Nanobody Mutations Against an Enterobacterial OB-Fold Protein

The target is an OB-fold nucleic acid binding domain-containing protein from Enterobacteriaceae; the sequence shown may be one domain of it. The binder is a nanobody. Residues are numbered sequentially along each chain as shown.

Target: RYEDRTQLYKIGDLLPAIYATVEGEVLNCNISFGGRRMMTCQISDGTGILTMRFFNFNAAMKNSLATGRRVTAYGEIKRGNHGAEIIH
Starting binder: QVQLVESGGGLAKPGGSLRLSCVATGTVSGLDVMGWYRQAPGKDRELVAEIIGDWLKRYADSVKGRFTISRDDAKNAVYLQMSDLKSEDTAVYYCNIKMESRVGGRIGDRQYWGQGTRVTVSS

Folding the sequences together gives this model.
Amino acid sequence: RYEDRTQLYKIGDLLPAIYATVEGEVLNCNISFGGRRMMTCQISDGTGILTMRFFNFNAAMKNSLATGRRVTAYGEIKRGNHGAEIIH
Amino acid sequence: QVQLVESGGGLAKPGGSLRLSCVATGTVSGLDVMGWYRQAPGKDRELVAEIIGDWLKRYADSVKGRFTISRDDAKNAVYLQMSDLKSEDTAVYYCNIKMESRVGGRIGDRQYWGQGTRVTVSS
């Protein structure tokens, strides 16, 4: 069956290898320069923390992900070092 | 440079629906932030919705669950589907694009605004 993009998941219920839409508040959004320039943003809905990683990003995008803003995000859930993550 | 042309505004009854469209001239990236703002008479301009790619959306609390933002990058377009319209939705609606300035030693945003499309919800 098709994945239902309109169904919201609780972040605490996320499992790897599914596509999910979540809504949460941005906790932080940071840029790192290790092997490749990357922006890492964490959001929470009170049931867990989802990490979003972006390898292609810009200043406008970072400004939209300011701490405290509520966002709706969609993507494939992967297992990361710090729990569930979506990679863009 | 980018120019934005809004359409789809007009008169609606409470509970009705309208679909706003905004078409950009020039190339728009999936990393650009596209959105809709509105301004009612005597009030400040406020965010209604914004979208990055097709996977990250933000809505004003007053419209969440009633309005849906979407984009079509092949057409350089952003849309606002407005449902369950209320009199407080009466405003001029403006399309907005925020684009990256050059990255390197300098950081900044470029913004472009449409001229607006009027939405009136009559009781």

The site combines a helix carrying A59, A60, M61, N63 and S64 with strands carrying F54, R69, R70, V71, T72, Y74 and H88. In the starting model, the binder's CDR2 lies along the strands, with I52 against M61 and W55 among F54, M61, Y74 and H88. CDR1 reaches the loop residues N56, F57 and N58 through L31, and CDR3 approaches the helix and N58. Structures and binding outcomes alike are model predictions; nothing was assayed. Each mutant below is compared with the reference, meaning the best design so far, which at first is the starting binder.

1. A colleague thinks the I52N mutant binds the target more poorly than the reference. Is that true? Result: Yes, your colleague is right; predicted binding is far weaker, and the reference stands. I52, in CDR2, packs on the target's M61. With N52 the model no longer settles on a reliable placement. A likely reason is that asparagine puts a polar group where a greasy side chain had met methionine.

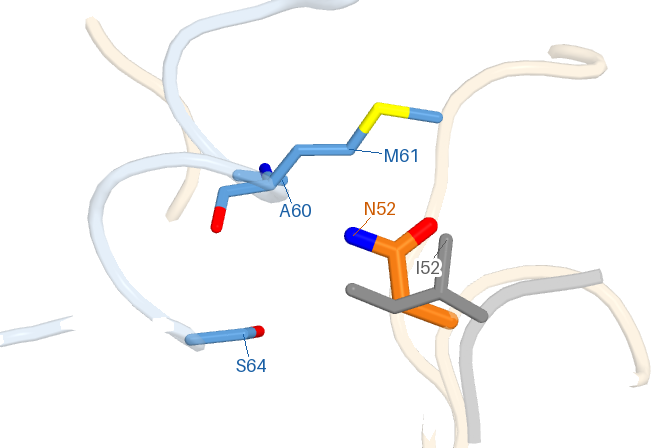
Close-up of I52N, with target residues A60, M61 and S64. Each close-up shows one of several predicted models, with close polar atoms joined by dashes; the text goes by what most predictions agree on, which may be fewer bonds.

2. I'm planning to introduce W55D. What happens to binding? Result: Binding decreases sharply, by prediction, so the reference is unchanged. W55, in CDR2, packs on the target's F54, M61, Y74 and H88, and its backbone hydrogen-bonds with that of Y74. The D55 model gives no dependable pose. Aspartate is small, charged and not aromatic, so it probably cannot replace tryptophan in this largely aromatic setting.

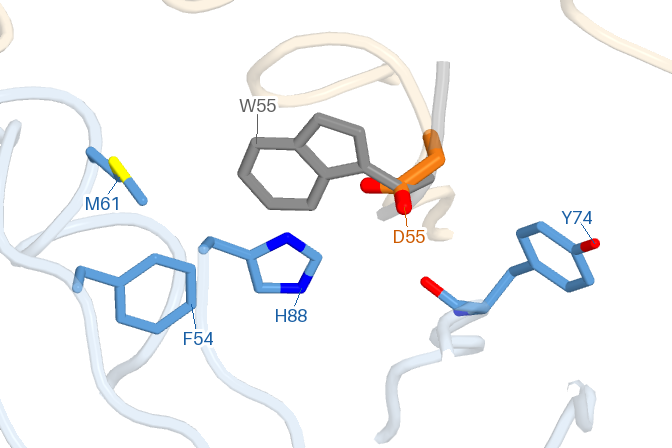
Close-up of W55D, the variant laid onto the earlier design's pose, with target residues F54, M61, Y74 and H88.

3. Is binding gained or reduced with G108W? Result: Neither; predicted binding is about the same, and the reference is kept. G108, in CDR3, only grazes the target's A59, and W108 finds no lasting contact of its own. The glycine was contributing little, so there was probably little to lose, and the large aromatic ring adds nothing visible.

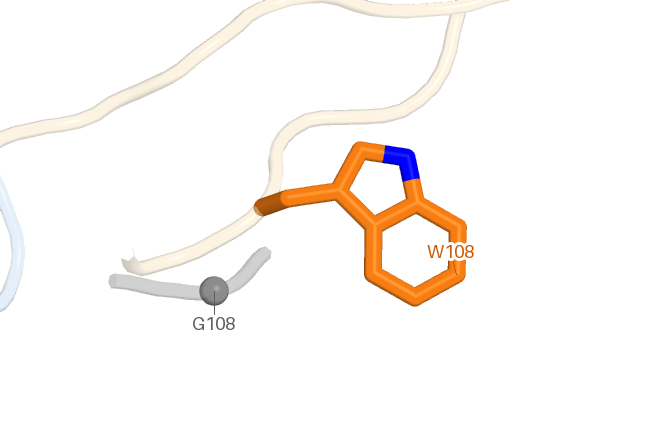
Close-up of G108W, the old binder laid onto the new pose, with no target residue close enough to be drawn.

4. Explain what K57E does to the binding of the binder. Result: It is predicted to enhance binding, and this mutant becomes the reference. Residue 57, in CDR2, keeps its backbone-to-backbone hydrogen bond with the target's T72. Nearby, L56 gains packing on F54 and R58 on V71, while W55 gives up F54 and M61, and E50 loses its hydrogen bond to S64. Since R69 and R70 make this part of the target basic, removing a positive charge may be what helps.

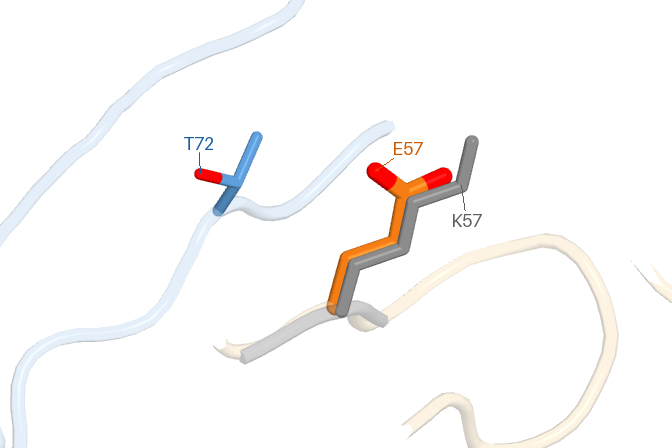
Close-up of K57E, with target residue T72.

5. Is binding to the target diminished in the E100V mutant? Result: Yes, greatly diminished in the prediction; the reference stays as it was. E100, in CDR3, packs on the target's N58 and A59, and its side chain hydrogen-bonds to the backbone of A59. V100 leaves the model without a trustworthy pose. Valine's side chain cannot form hydrogen bonds, which plausibly explains the loss.

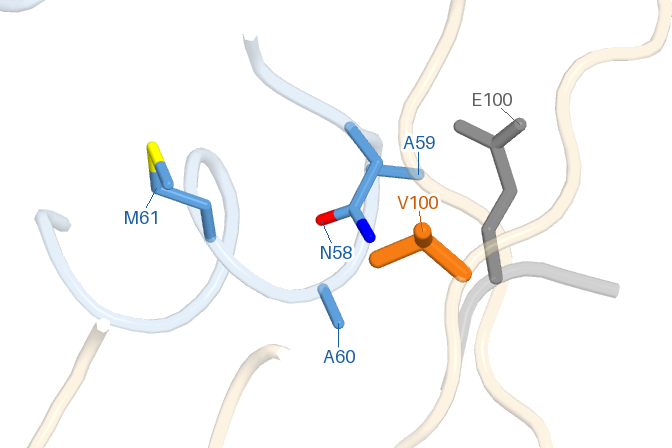
Close-up of E100V, the variant laid onto the earlier design's pose, with target residues N58, A59, A60 and M61.

6. Is the R58T mutant worse at binding than the reference? Result: Yes, worse, according to the model, and it is not carried forward. R58, in CDR2, packs on the target's R69 and V71, despite sitting near the like charge of R69. T58 still packs on R69 but loses V71. E50 gains a salt bridge with R69 and W55 regains F54, yet the prediction falls. Threonine may simply be too small to fill the arginine's place, with no charge to offer R69 in return.

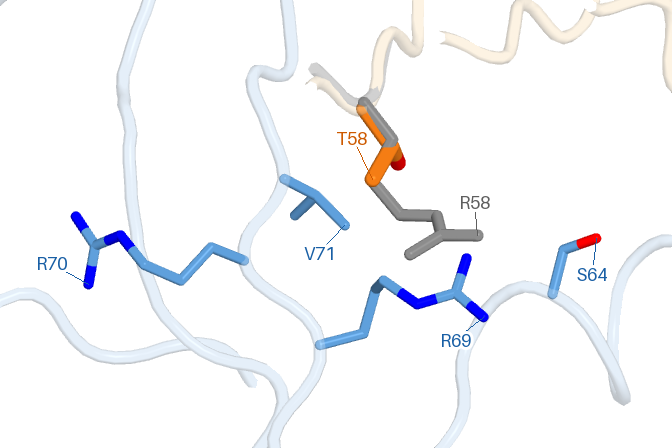
Close-up of R58T, with target residues S64, R69, R70 and V71.

7. Does the R58D mutant bind more poorly than the reference, as a colleague suspects? Result: No, predicted binding is comparable; the reference remains. D58 also loses V71, but it packs on the target's R69 and forms a salt bridge with it, as does the binder's E50. K64 stops packing on E23. Exchanging like charge for opposite charge beside R69 may offset the smaller side chain.

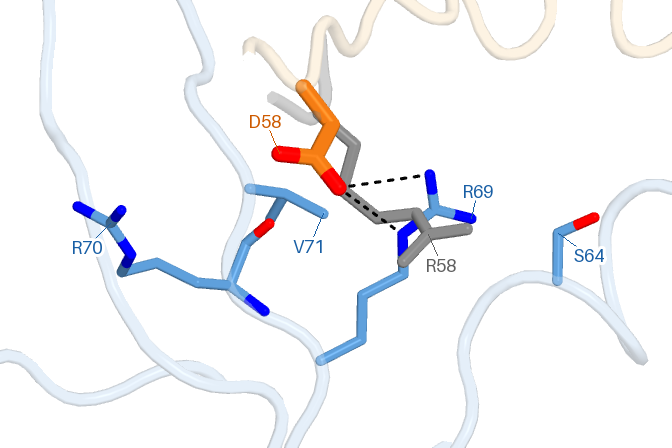
Close-up of R58D, with target residues S64, R69, R70 and V71.

8. I'm planning to introduce E100D. What happens to binding? Result: Binding is expected to drop steeply, and the reference holds. E100 packs on the target's N58 and A59 and hydrogen-bonds through its side chain to the backbone of A59. D100 keeps the negative charge, yet the model cannot place the binder with confidence. Aspartate is shorter than glutamate, so reach as well as polarity seems to matter here.

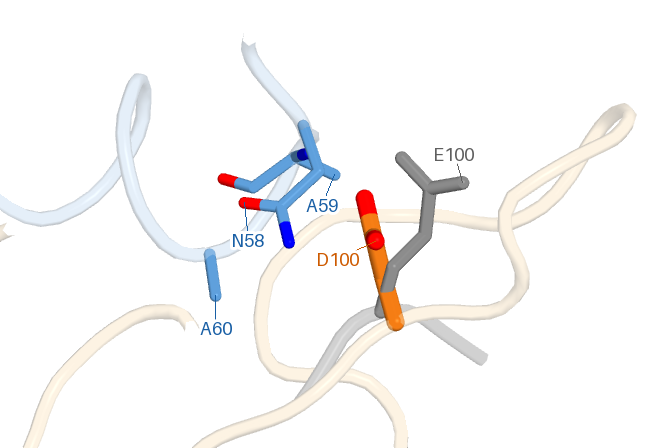
Close-up of E100D, the variant laid onto the earlier design's pose, with target residues N58, A59 and A60.

9. Is binding gained or reduced with E57D+K98Y? Result: Reduced, and by a wide margin in the prediction; the reference is retained. In the reference, E57 hydrogen-bonds backbone to backbone with the target's T72, and K98, in CDR3, just brushes A60. The double mutant yields no firm pose. This mutant alone cannot say which mutation does the damage.

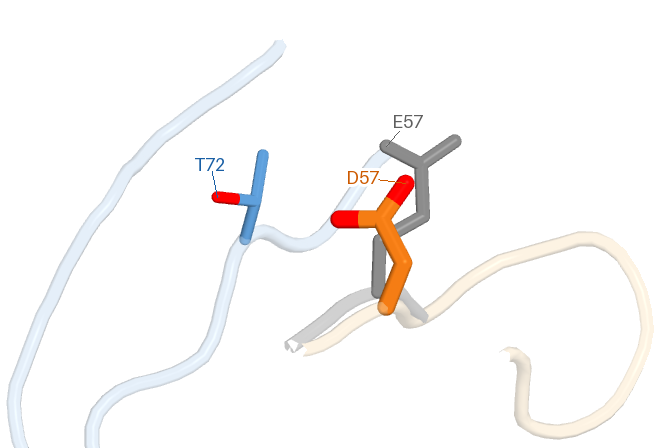
Close-up of E57D, with target residue T72.

10. Explain what I52D does to the binding of the binder. Result: It severely impairs predicted binding, leaving the reference in place. I52 packs on the target's M61, and D52 leaves the model unable to commit to a pose. As with asparagine at this position, a polar side chain replaces a greasy one beside methionine, and here it also brings a charge.

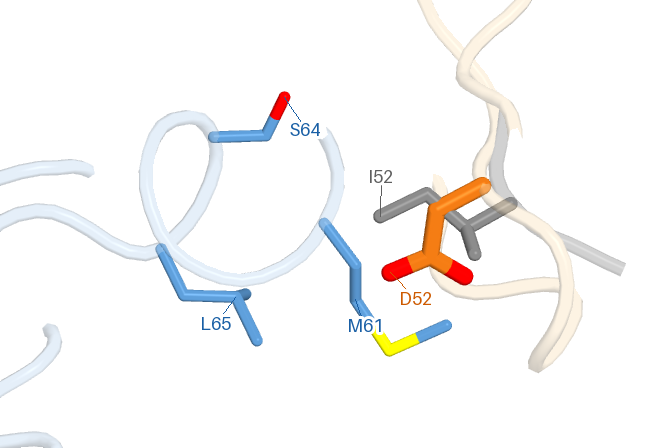
Close-up of I52D, the variant laid onto the earlier design's pose, with target residues M61, S64 and L65.

11. Is binding to the target diminished in the L31S+D32V mutant? Result: Yes, heavily diminished by prediction, so the reference is not replaced. In CDR1, L31 packs on the target's N56, F57 and M61, while D32 has only marginal contact with N58. No reliable pose survives the pair of mutations. Serine's small, polar side chain is a poor stand-in for leucine against F57 and M61, but the share owed to D32V is unknown.

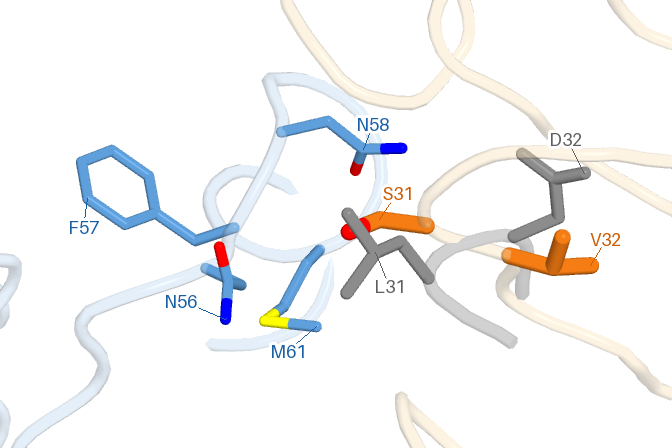
Close-up of L31S and D32V, the variant laid onto the earlier design's pose, with target residues N56, F57, N58 and M61.

12. Is the K98Y mutant worse at binding than the reference? Result: Yes, far worse in the prediction; the reference carries on. K98 hardly meets the target's A60, whereas Y98 packs on it. E50 regains a hydrogen bond to S64 and L56 gains V71, but L31 loses F57, L56 loses F54 and K64 loses its packing on E23. These mixed changes do not clearly explain so large a fall. K98Y alone is nevertheless enough to bring it about, which leaves the effect of E57D in the earlier double mutant unresolved.

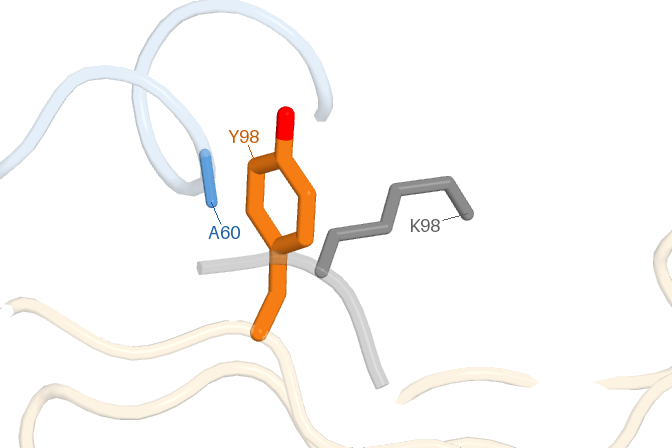
Close-up of K98Y, with target residue A60.

13. Would W55F bind the target more poorly than the reference, as a colleague believes? Result: No, it is predicted to bind more strongly, and it becomes the new reference. W55 had been packing on the target's H88, with a backbone-to-backbone hydrogen bond to Y74. F55 keeps both and adds packing on F54. A smaller ring that stays aromatic and greasy may suit this spot better, whereas aspartate supplied neither quality.

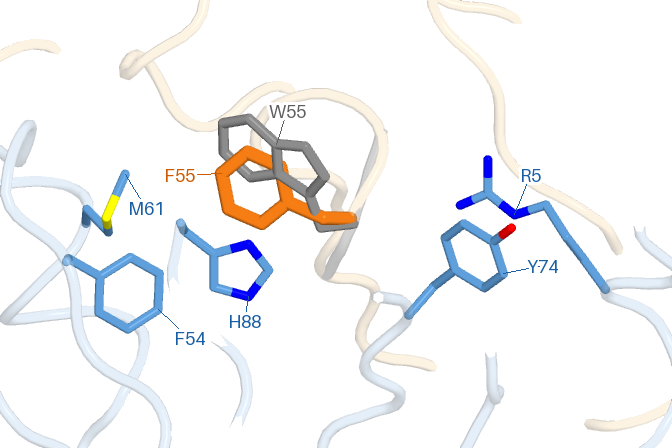
Close-up of W55F, with target residues R5, F54, M61, Y74 and H88.

14. I'm planning to introduce M99R+D109E. What happens to binding? Result: Binding increases, by prediction, and the double mutant is the new reference. Both positions are in CDR3. Residue 99 only skims the target's A60 before and after. D109 packs on A60, while E109 hydrogen-bonds with N63. Elsewhere, L31 gains a backbone hydrogen bond to N58 but loses M61, E50 hydrogen-bonds to S64, and F55 packs on M61. The longer acid may reach N63 better, but the two mutations were not separated.

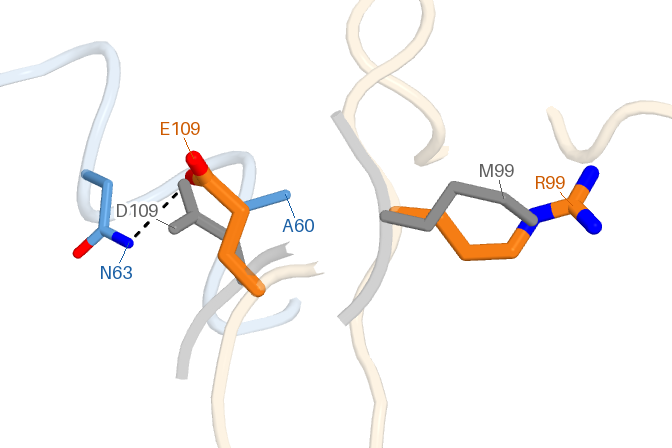
Close-up of D109E and M99R, with target residues A60 and N63.

15. Is binding gained or reduced with E57Q+R58H? Result: Neither; the model rates it about the same, and the reference stays. Q57 keeps the backbone pairing with the target's T72. H58 packs on R69 and its side chain hydrogen-bonds to the backbone of R70, but loses V71. F55 gives up M61, and L56 gives up F54 and A73, while L31 gains M61, V33 gains S64 and E50 gains a salt bridge with R69. Gains and losses may roughly cancel.

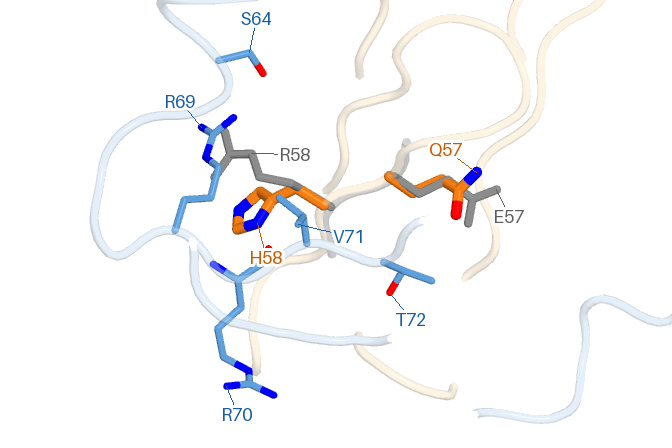
Close-up of R58H and E57Q, with target residues S64, R69, R70, V71 and T72.

16. Explain what E57P+R99M does to the binding of the binder. Result: It greatly impairs predicted binding, and the reference is kept. P57 still pairs with the target's T72 and even packs on it, and M99 touches A60 as faintly as R99 did. However, F55 loses its backbone hydrogen bond with Y74, E50 loses S64 and E109 loses N63. Proline's rigidity may disturb the neighboring backbone, though the pair does not prove which mutation is responsible.

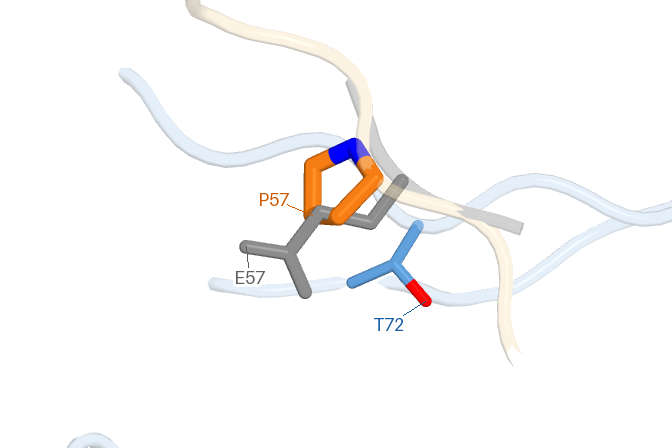
Close-up of E57P, with target residue T72.

17. Is binding to the target diminished in the R58I mutant? Result: No, it is undiminished in the prediction, but not improved either, so the reference stands. I58 packs on the target's S64, R69 and V71, and E50 gains a salt bridge with R69. Isoleucine gives up arginine's charge but keeps a sizeable greasy surface, which may be why little changes.

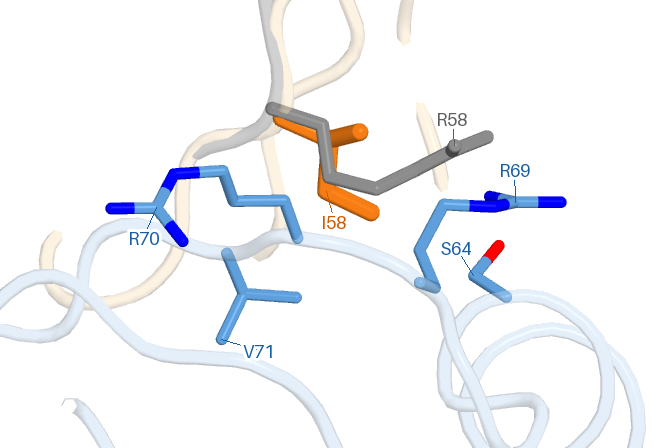
Close-up of R58I, with target residues S64, R69, R70 and V71.

The best design overall is therefore the starting binder with K57E, W55F, M99R and D109E, predicted to bind far better than the start.

Final binder: QVQLVESGGGLAKPGGSLRLSCVATGTVSGLDVMGWYRQAPGKDRELVAEIIGDFLERYADSVKGRFTISRDDAKNAVYLQMSDLKSEDTAVYYCNIKRESRVGGRIGERQYWGQGTRVTVSS

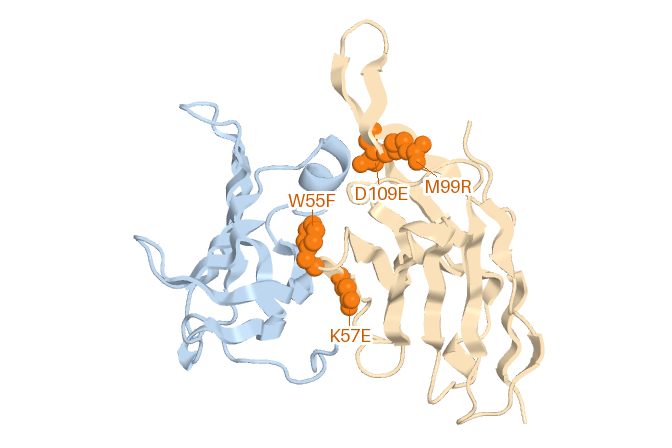
The whole final complex, target pale blue and binder pale orange, with the side chains that differ from the start as orange spheres.

What does this target want from a binder? The predictions favor a greasy CDR2 core: isoleucine at 52 against M61, where asparagine and aspartate both fail, and an aromatic at 55 near F54, M61 and H88, with phenylalanine preferred to tryptophan and aspartate ruled out. At 57, glutamate improves on lysine beside the basic strand. Glutamine appears tolerable, though it was tried only with R58H, and proline is suspect, though it was tried only with R99M. Position 58 is flexible: arginine, aspartate and isoleucine are rated alike, histidine passes alongside E57Q, and small, uncharged threonine is worse.

In CDR3, position 100 calls for glutamate, since neither valine nor the shorter aspartate is accepted. Tyrosine should be avoided at 98, even though it gains contact with A60. Arginine at 99 with glutamate at 109 is favored as a pair, with the credit unassigned, while 108 seems indifferent to a change from glycine to tryptophan. In CDR1, keeping leucine at 31 near F57 is the cautious choice, because its replacement was tested only together with D32V.